# Side-chain changes in a nanobody modelled against a bacterial colicin

The site on this bacterial colicin posed a mixed chemical problem. A helix presented acidic side chains alongside small polar and nonpolar ones, and a neighbouring strand exposed backbone groups. A binder had to cover this surface while compensating its polar groups for the water they lost.

Target sequence: MKSIPHWLRIWIQSALIGEIYPSIRAIAVKFTDSKEFTLRYYLEKEPTDFDRESCSMVMTEILANTSSKEEIKKVKEECFFSDKLLRDIDVLDGLVFARREYEIEK

Starting nanobody: QWQLVESGGGLVQAGGSLRLSCTASGFGVSIRNAGWYRQTAGNEREWVAFITSRLRLRYADSVKGRFTISRDNAKNTVYLQMNSLKPEDTAVYYCAAGLRGFPEWSWGQGTPVTVSS

All structures and binding outcomes described here were computed, and none was measured. Residues were numbered sequentially along each chain, without an antibody numbering scheme. Each candidate carried one change to the binder and was compared with the incumbent, the best design up to that point.

## 1. Methionine in place of Asn33

Methionine in place of Asn33 left the nanobody a far weaker predicted binder. In CDR1, the first antigen-binding loop, the asparagine had hydrogen-bonded to the target's Thr60 and Ser56 backbone. With methionine, no reliable binding mode emerged, perhaps because a longer, nonpolar chain could not replace those bonds. The starting design remained the incumbent.

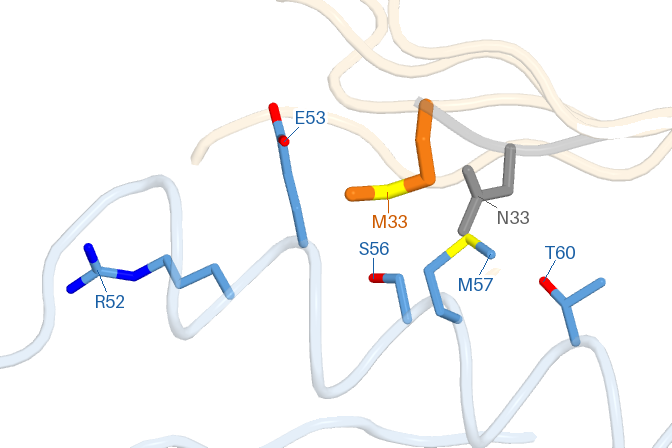
Methionine (orange) in place of binder Asn33 (gray), with target residues including Ser56, Met57 and Thr60 in blue. Throughout, dashed lines are the polar contacts of just the one model drawn; a bond that most other predictions lack is treated as absent in the text.

## 2. Glutamine in place of Arg54

The candidate carrying glutamine in place of Arg54 outperformed the incumbent in predicted binding. This CDR2 arginine had rested against target Phe50, Glu53 and Met57 without forming a salt bridge, whereas glutamine made no persistent contact. The contacts alone did not explain the gain, although confining a long, charged chain may have cost more than its packing returned. The change was carried forward.

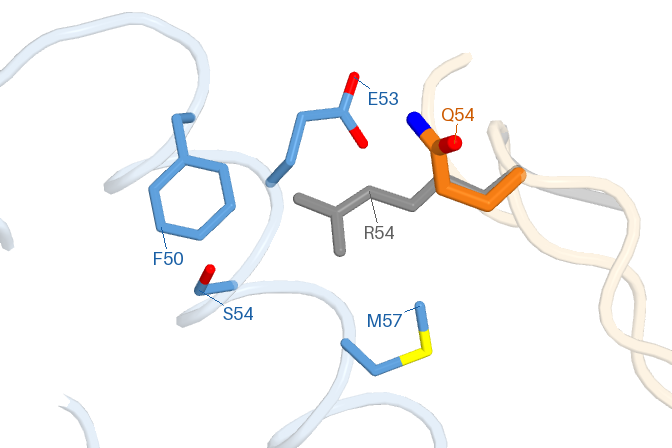
Glutamine in place of binder Arg54, with target Phe50, Glu53, Ser54 and Met57.

## 3. Glutamate in place of Gln54

The outcome of glutamate in place of Gln54 was no real change in computed binding. Neither residue engaged the target consistently, and a new contact between binder Glu44 and target Lys69 brought no evident benefit. That amide and acid fared alike suggested that the earlier gain came from removing arginine. Gln54 was retained.

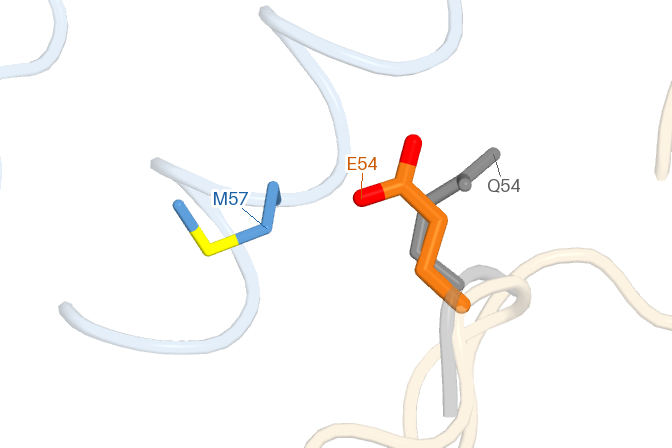
Glutamate in place of binder Gln54, with target Met57.

## 4. Lysine in place of Ser53

With lysine in place of Ser53, affinity was predicted to fall sharply. The CDR2 serine had hydrogen-bonded to target Glu53, which lysine only grazed. Binder Arg32 and Arg100 both lost their salt bridges to that glutamate, and binder Tyr37 lost its bond to the backbone of target Leu63. Despite its complementary charge, lysine was probably too long for a polar network that was already occupied. Serine was kept.

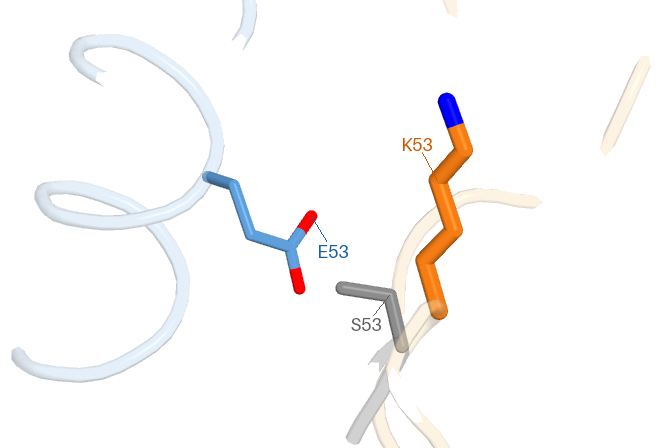
Lysine in place of binder Ser53, with target Glu53.

## 5. Phenylalanine in place of Trp105

Phenylalanine in place of Trp105 made the nanobody a much weaker binder in the model. The CDR3 tryptophan had spanned the target's helix and strand, lying against Met59, Thr60, Leu63, Val75 and Glu77. It had also paired backbones with target Val75 and hydrogen-bonded to Glu77. The candidate could not be placed with confidence and was dropped. A smaller ring lacking the indole NH was apparently insufficient.

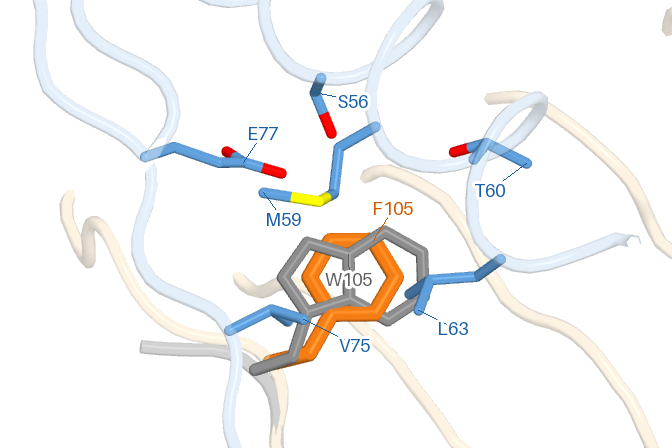
Phenylalanine in place of binder Trp105, laid onto the earlier design's pose, with target Met59, Thr60, Leu63, Val75 and Glu77.

## 6. Lysine in place of Arg32

The candidate bearing lysine in place of Arg32 underperformed the incumbent in modelled binding. The CDR1 arginine had formed salt bridges with target Asp49 and Glu53 while lying along Arg52, Glu53 and Ser56. Lysine still touched target Glu53 and Ser56 and gained a hydrogen bond to the latter, but traded both bridges for one to Glu77. Its single ammonium group probably could not span two carboxylates as the broad guanidinium had. Arginine stayed.

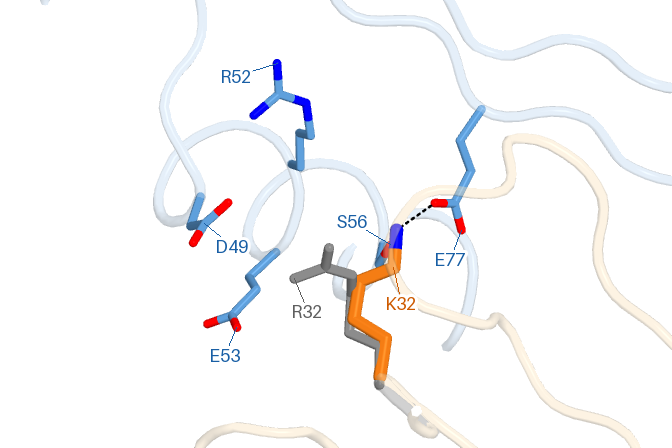
Lysine in place of binder Arg32, with target Asp49, Glu53, Ser56 and Glu77.

## 7. Tyrosine in place of Arg32

Tyrosine in place of Arg32 resulted in a large loss of predicted binding. No dependable complex was obtained, so the new contacts were unknown. A rigid, neutral ring could offer no salt bridge to target Asp49 or Glu53, and the milder loss with lysine suggested that positive charge accounted for part of arginine's value. The incumbent stood.

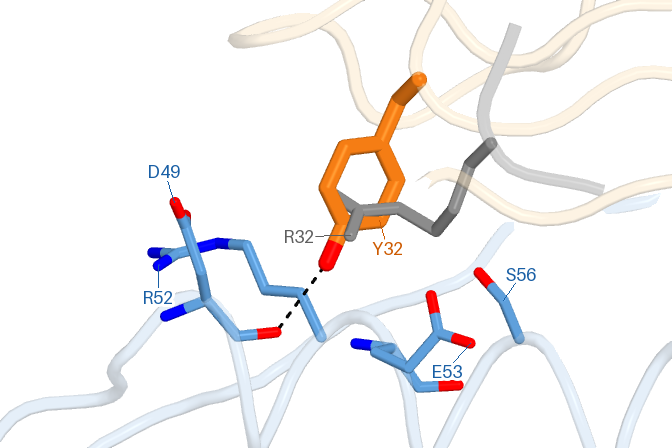
Tyrosine in place of binder Arg32, with target Asp49, Arg52, Glu53 and Ser56.

## 8. Proline in place of Phe50

With proline in place of binder Phe50, affinity was expected to decrease greatly. The CDR2 ring had covered target Thr60, Glu61 and Ala64, whereas proline scarcely reached Thr60 and Ala64. Binder Arg56 lost its salt bridge to target Glu61, and binder Tyr37 parted from target Leu63. New contacts from binder Asn33 and Arg45 to target serines did not compensate. Proline probably left a gap and, lacking a backbone NH, may also have disturbed the binder's strand. It was not kept.

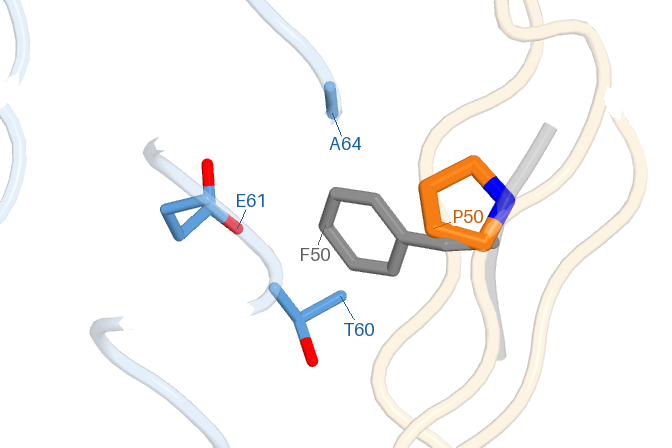
Proline in place of binder Phe50, with target Thr60, Glu61 and Ala64.

## 9. Tryptophan in place of Arg58

Tryptophan in place of Arg58 left the nanobody a far stronger predicted binder. This CDR2 position exchanged a salt bridge with target Glu61 for packing against Thr60, Glu61 and Ala64. Burying that stretch of helix under an indole was plausibly worth more than the ion pair, especially as binder Arg56 still paired with the glutamate.

Neighbouring contacts shifted too. Binder Trp47 gained a hydrogen bond to the backbone of target Thr66, binder Thr52 reached target Thr60, and binder Phe50 traded target Glu61 for Leu63. Binder Tyr37 lost its hold on target Leu63, which suggested that this contact was dispensable. The candidate, carrying Gln54 and Trp58, became the incumbent.

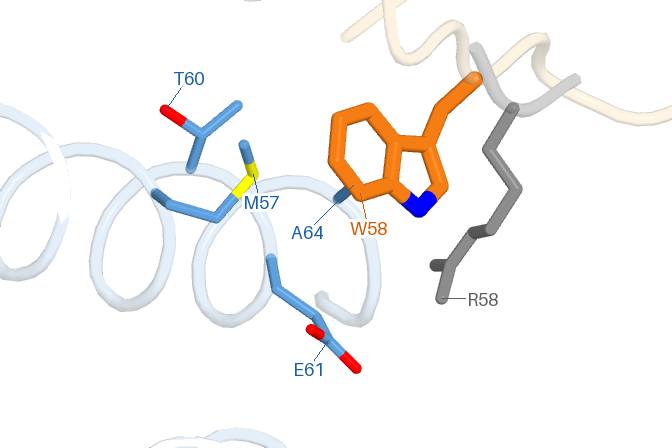
Tryptophan in place of binder Arg58, with target Met57, Thr60, Glu61 and Ala64.

## 10. Valine in place of Thr52

The candidate with valine in place of Thr52 fell far short of the incumbent in computed binding. Both side chains lay against target Met57 and Thr60, so direct contacts at this CDR2 position did not explain the loss. Elsewhere, binder Arg32 lost its bridges to target Asp49 and Glu53, while binder Asn33 gained contacts with target Ser56 and Glu77. Since valine has nearly the same shape, threonine's hydroxyl may have helped to organise the nearby polar residues. Threonine was retained.

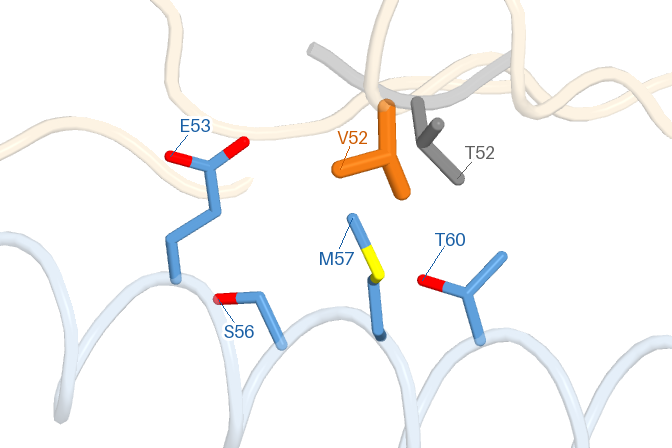
Valine in place of binder Thr52, with target Glu53, Ser56, Met57 and Thr60.

## 11. Threonine in place of Phe50

The outcome of threonine in place of binder Phe50 was a severe loss of predicted binding. Close packing against target Thr60, Leu63 and Ala64 dwindled to glancing contact with Thr60 and Ala64. Binder Trp47, Thr52 and Gln54 lost their contacts with target Thr66, Thr60 and Met57, respectively, and added packing by binder Glu104 and Trp105 did not make up the difference. As with proline, a small side chain seemed unable to fill the ring's space. The change was discarded.

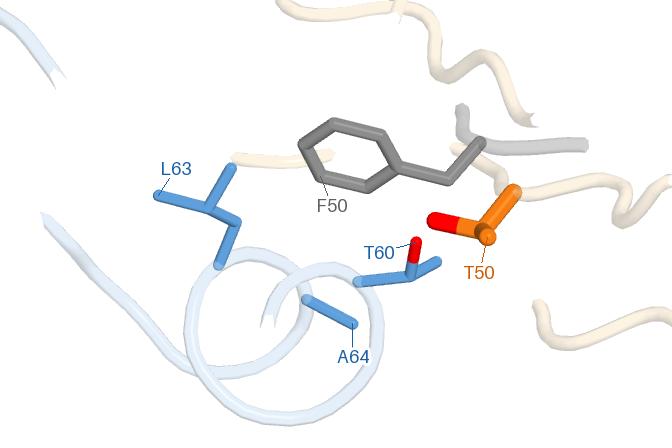
Threonine in place of binder Phe50, with target Thr60, Leu63 and Ala64.

## 12. Arginine in place of Asn33

With arginine in place of Asn33, affinity was predicted to drop steeply. Asparagine had hydrogen-bonded to target Thr60 and to both the side chain and backbone of Ser56, but the candidate yielded no trustworthy complex. Arginine can donate hydrogen bonds yet fared like methionine, which pointed to limited room at this position. Asparagine stayed.

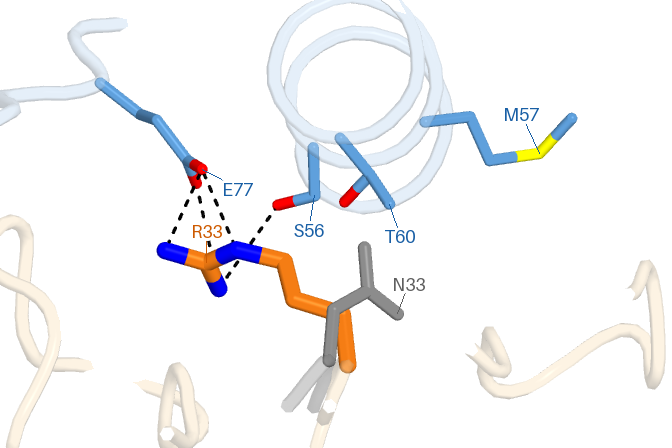
Arginine in place of binder Asn33, with target Ser56, Met57, Thr60 and Glu77.

## 13. Lysine in place of Trp105

Lysine in place of Trp105 produced a much weaker binder in the model. The incumbent's tryptophan had lain against target Leu63, Val75 and Glu77 and hydrogen-bonded to the last two. With lysine, the binding mode was uncertain. Any attraction to target Glu77 apparently could not replace a broad, rigid ring, and tryptophan was kept.

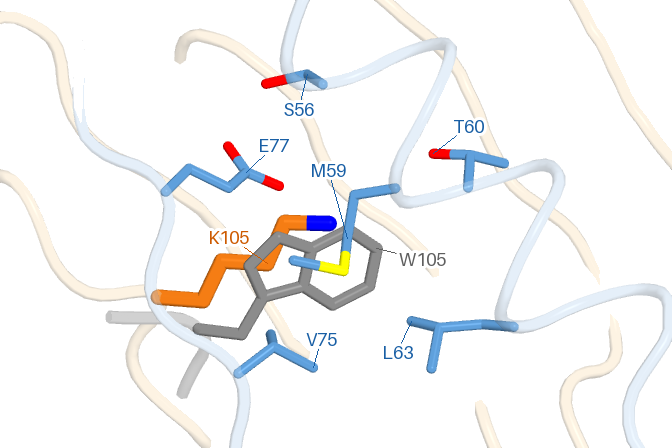
Lysine in place of binder Trp105, with target residues including Leu63, Val75 and Glu77.

## 14. Phenylalanine in place of Arg100

The candidate carrying phenylalanine in place of Arg100 trailed the incumbent in predicted binding. The CDR3 arginine had formed a salt bridge with target Glu53, whereas phenylalanine found no lasting partner. Beside this acidic patch, the ring seemed to forfeit an ion pair and gain no packing in return. The incumbent was unchanged.

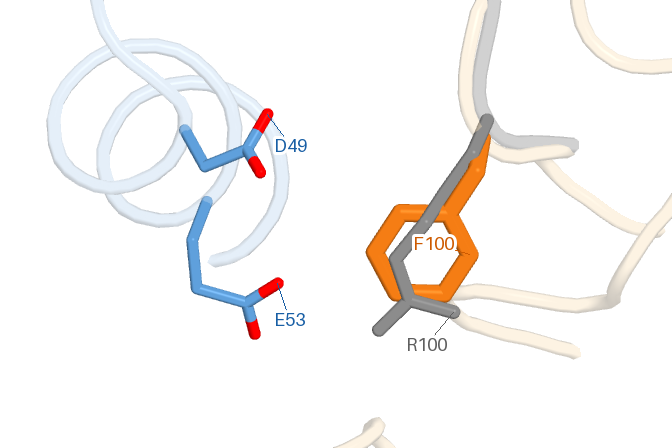
Phenylalanine in place of binder Arg100, with target Asp49 and Glu53.

## 15. Glutamine in place of Trp105

Glutamine in place of Trp105 brought a large loss of computed binding. No well-defined complex emerged. Glutamine could in principle have donated a hydrogen bond to target Glu77, but it offered little nonpolar surface to Leu63 and Val75. Together with the phenylalanine and lysine results, this suggested that the position needed the indole's combination of size, flatness and hydrogen bonding. The change was not adopted.

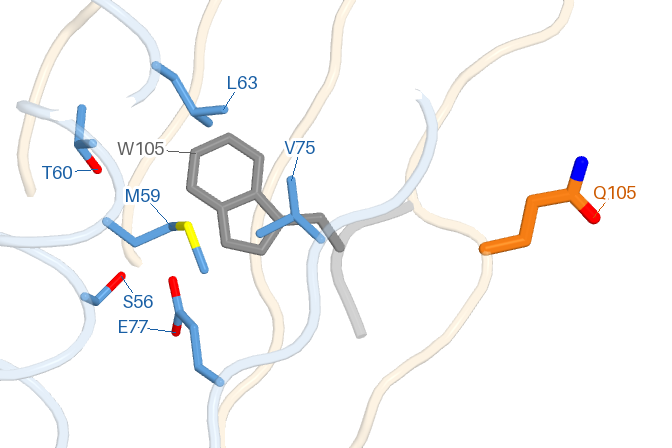
Glutamine in place of binder Trp105, laid onto the earlier design's pose, with target residues including Leu63, Val75 and Glu77.

## 16. Lysine in place of Arg32

With lysine in place of Arg32, now alongside Trp58, affinity was again expected to decrease. Bridges to target Asp49 and Glu53 gave way to one with Glu77 and a hydrogen bond to Ser56. This time, binder Asn33 also lost its bond to that serine's side chain. The preference for arginine thus held with either residue at binder position 58, and Arg32 was retained.

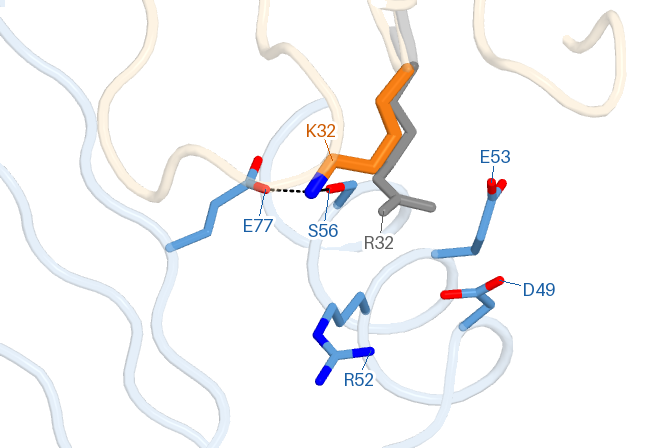
Lysine in place of binder Arg32, with target Asp49, Arg52, Glu53, Ser56 and Glu77.

## The resulting design

The best design overall was candidate 9, with glutamine in place of Arg54 and tryptophan in place of Arg58. It was predicted to bind far better than the starting nanobody, and its interface was modelled with confidence.

Final sequence: QWQLVESGGGLVQAGGSLRLSCTASGFGVSIRNAGWYRQTAGNEREWVAFITSQLRLWYADSVKGRFTISRDNAKNTVYLQMNSLKPEDTAVYYCAAGLRGFPEWSWGQGTPVTVSS

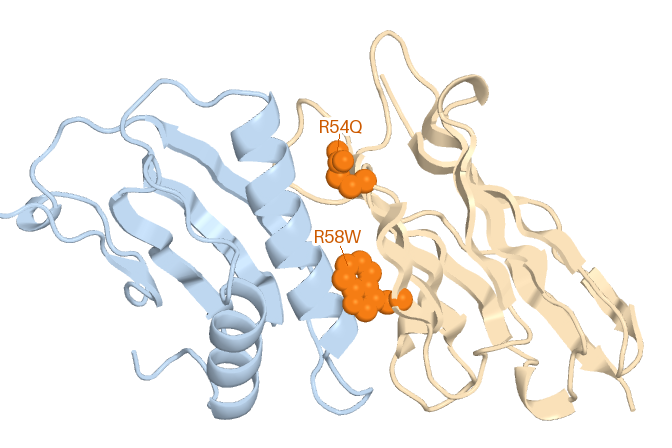
The whole final complex, with the target in pale blue, the binder in pale orange and the changed side chains, Gln54 and Trp58, as orange spheres.

## What the predictions favoured

At the acidic end of the target helix, the predictions favoured arginine at binder positions 32 and 100, the first bridging target Asp49 and Glu53 and the second reinforcing Glu53. Close against the helix, they favoured compact polar residues: binder Asn33, Thr52 and Ser53. Long chains at 33 or 53 fared badly even when positively charged, as did removal of the hydroxyl at 52.

Farther along, around target Thr60, Leu63 and Ala64, the preference was for large aromatic side chains. Binder Phe50 and Trp58 covered the helix, while Trp105 linked it to the target strand at Val75 and Glu77. Small residues at binder position 50 and every replacement tried at 105 were strongly disfavoured. Peripheral position 54 did better with glutamine or glutamate than with arginine. Overall, the predictions favoured positive charge where it could pair with carboxylates without crowding, and argued against adding it simply because the site was acidic.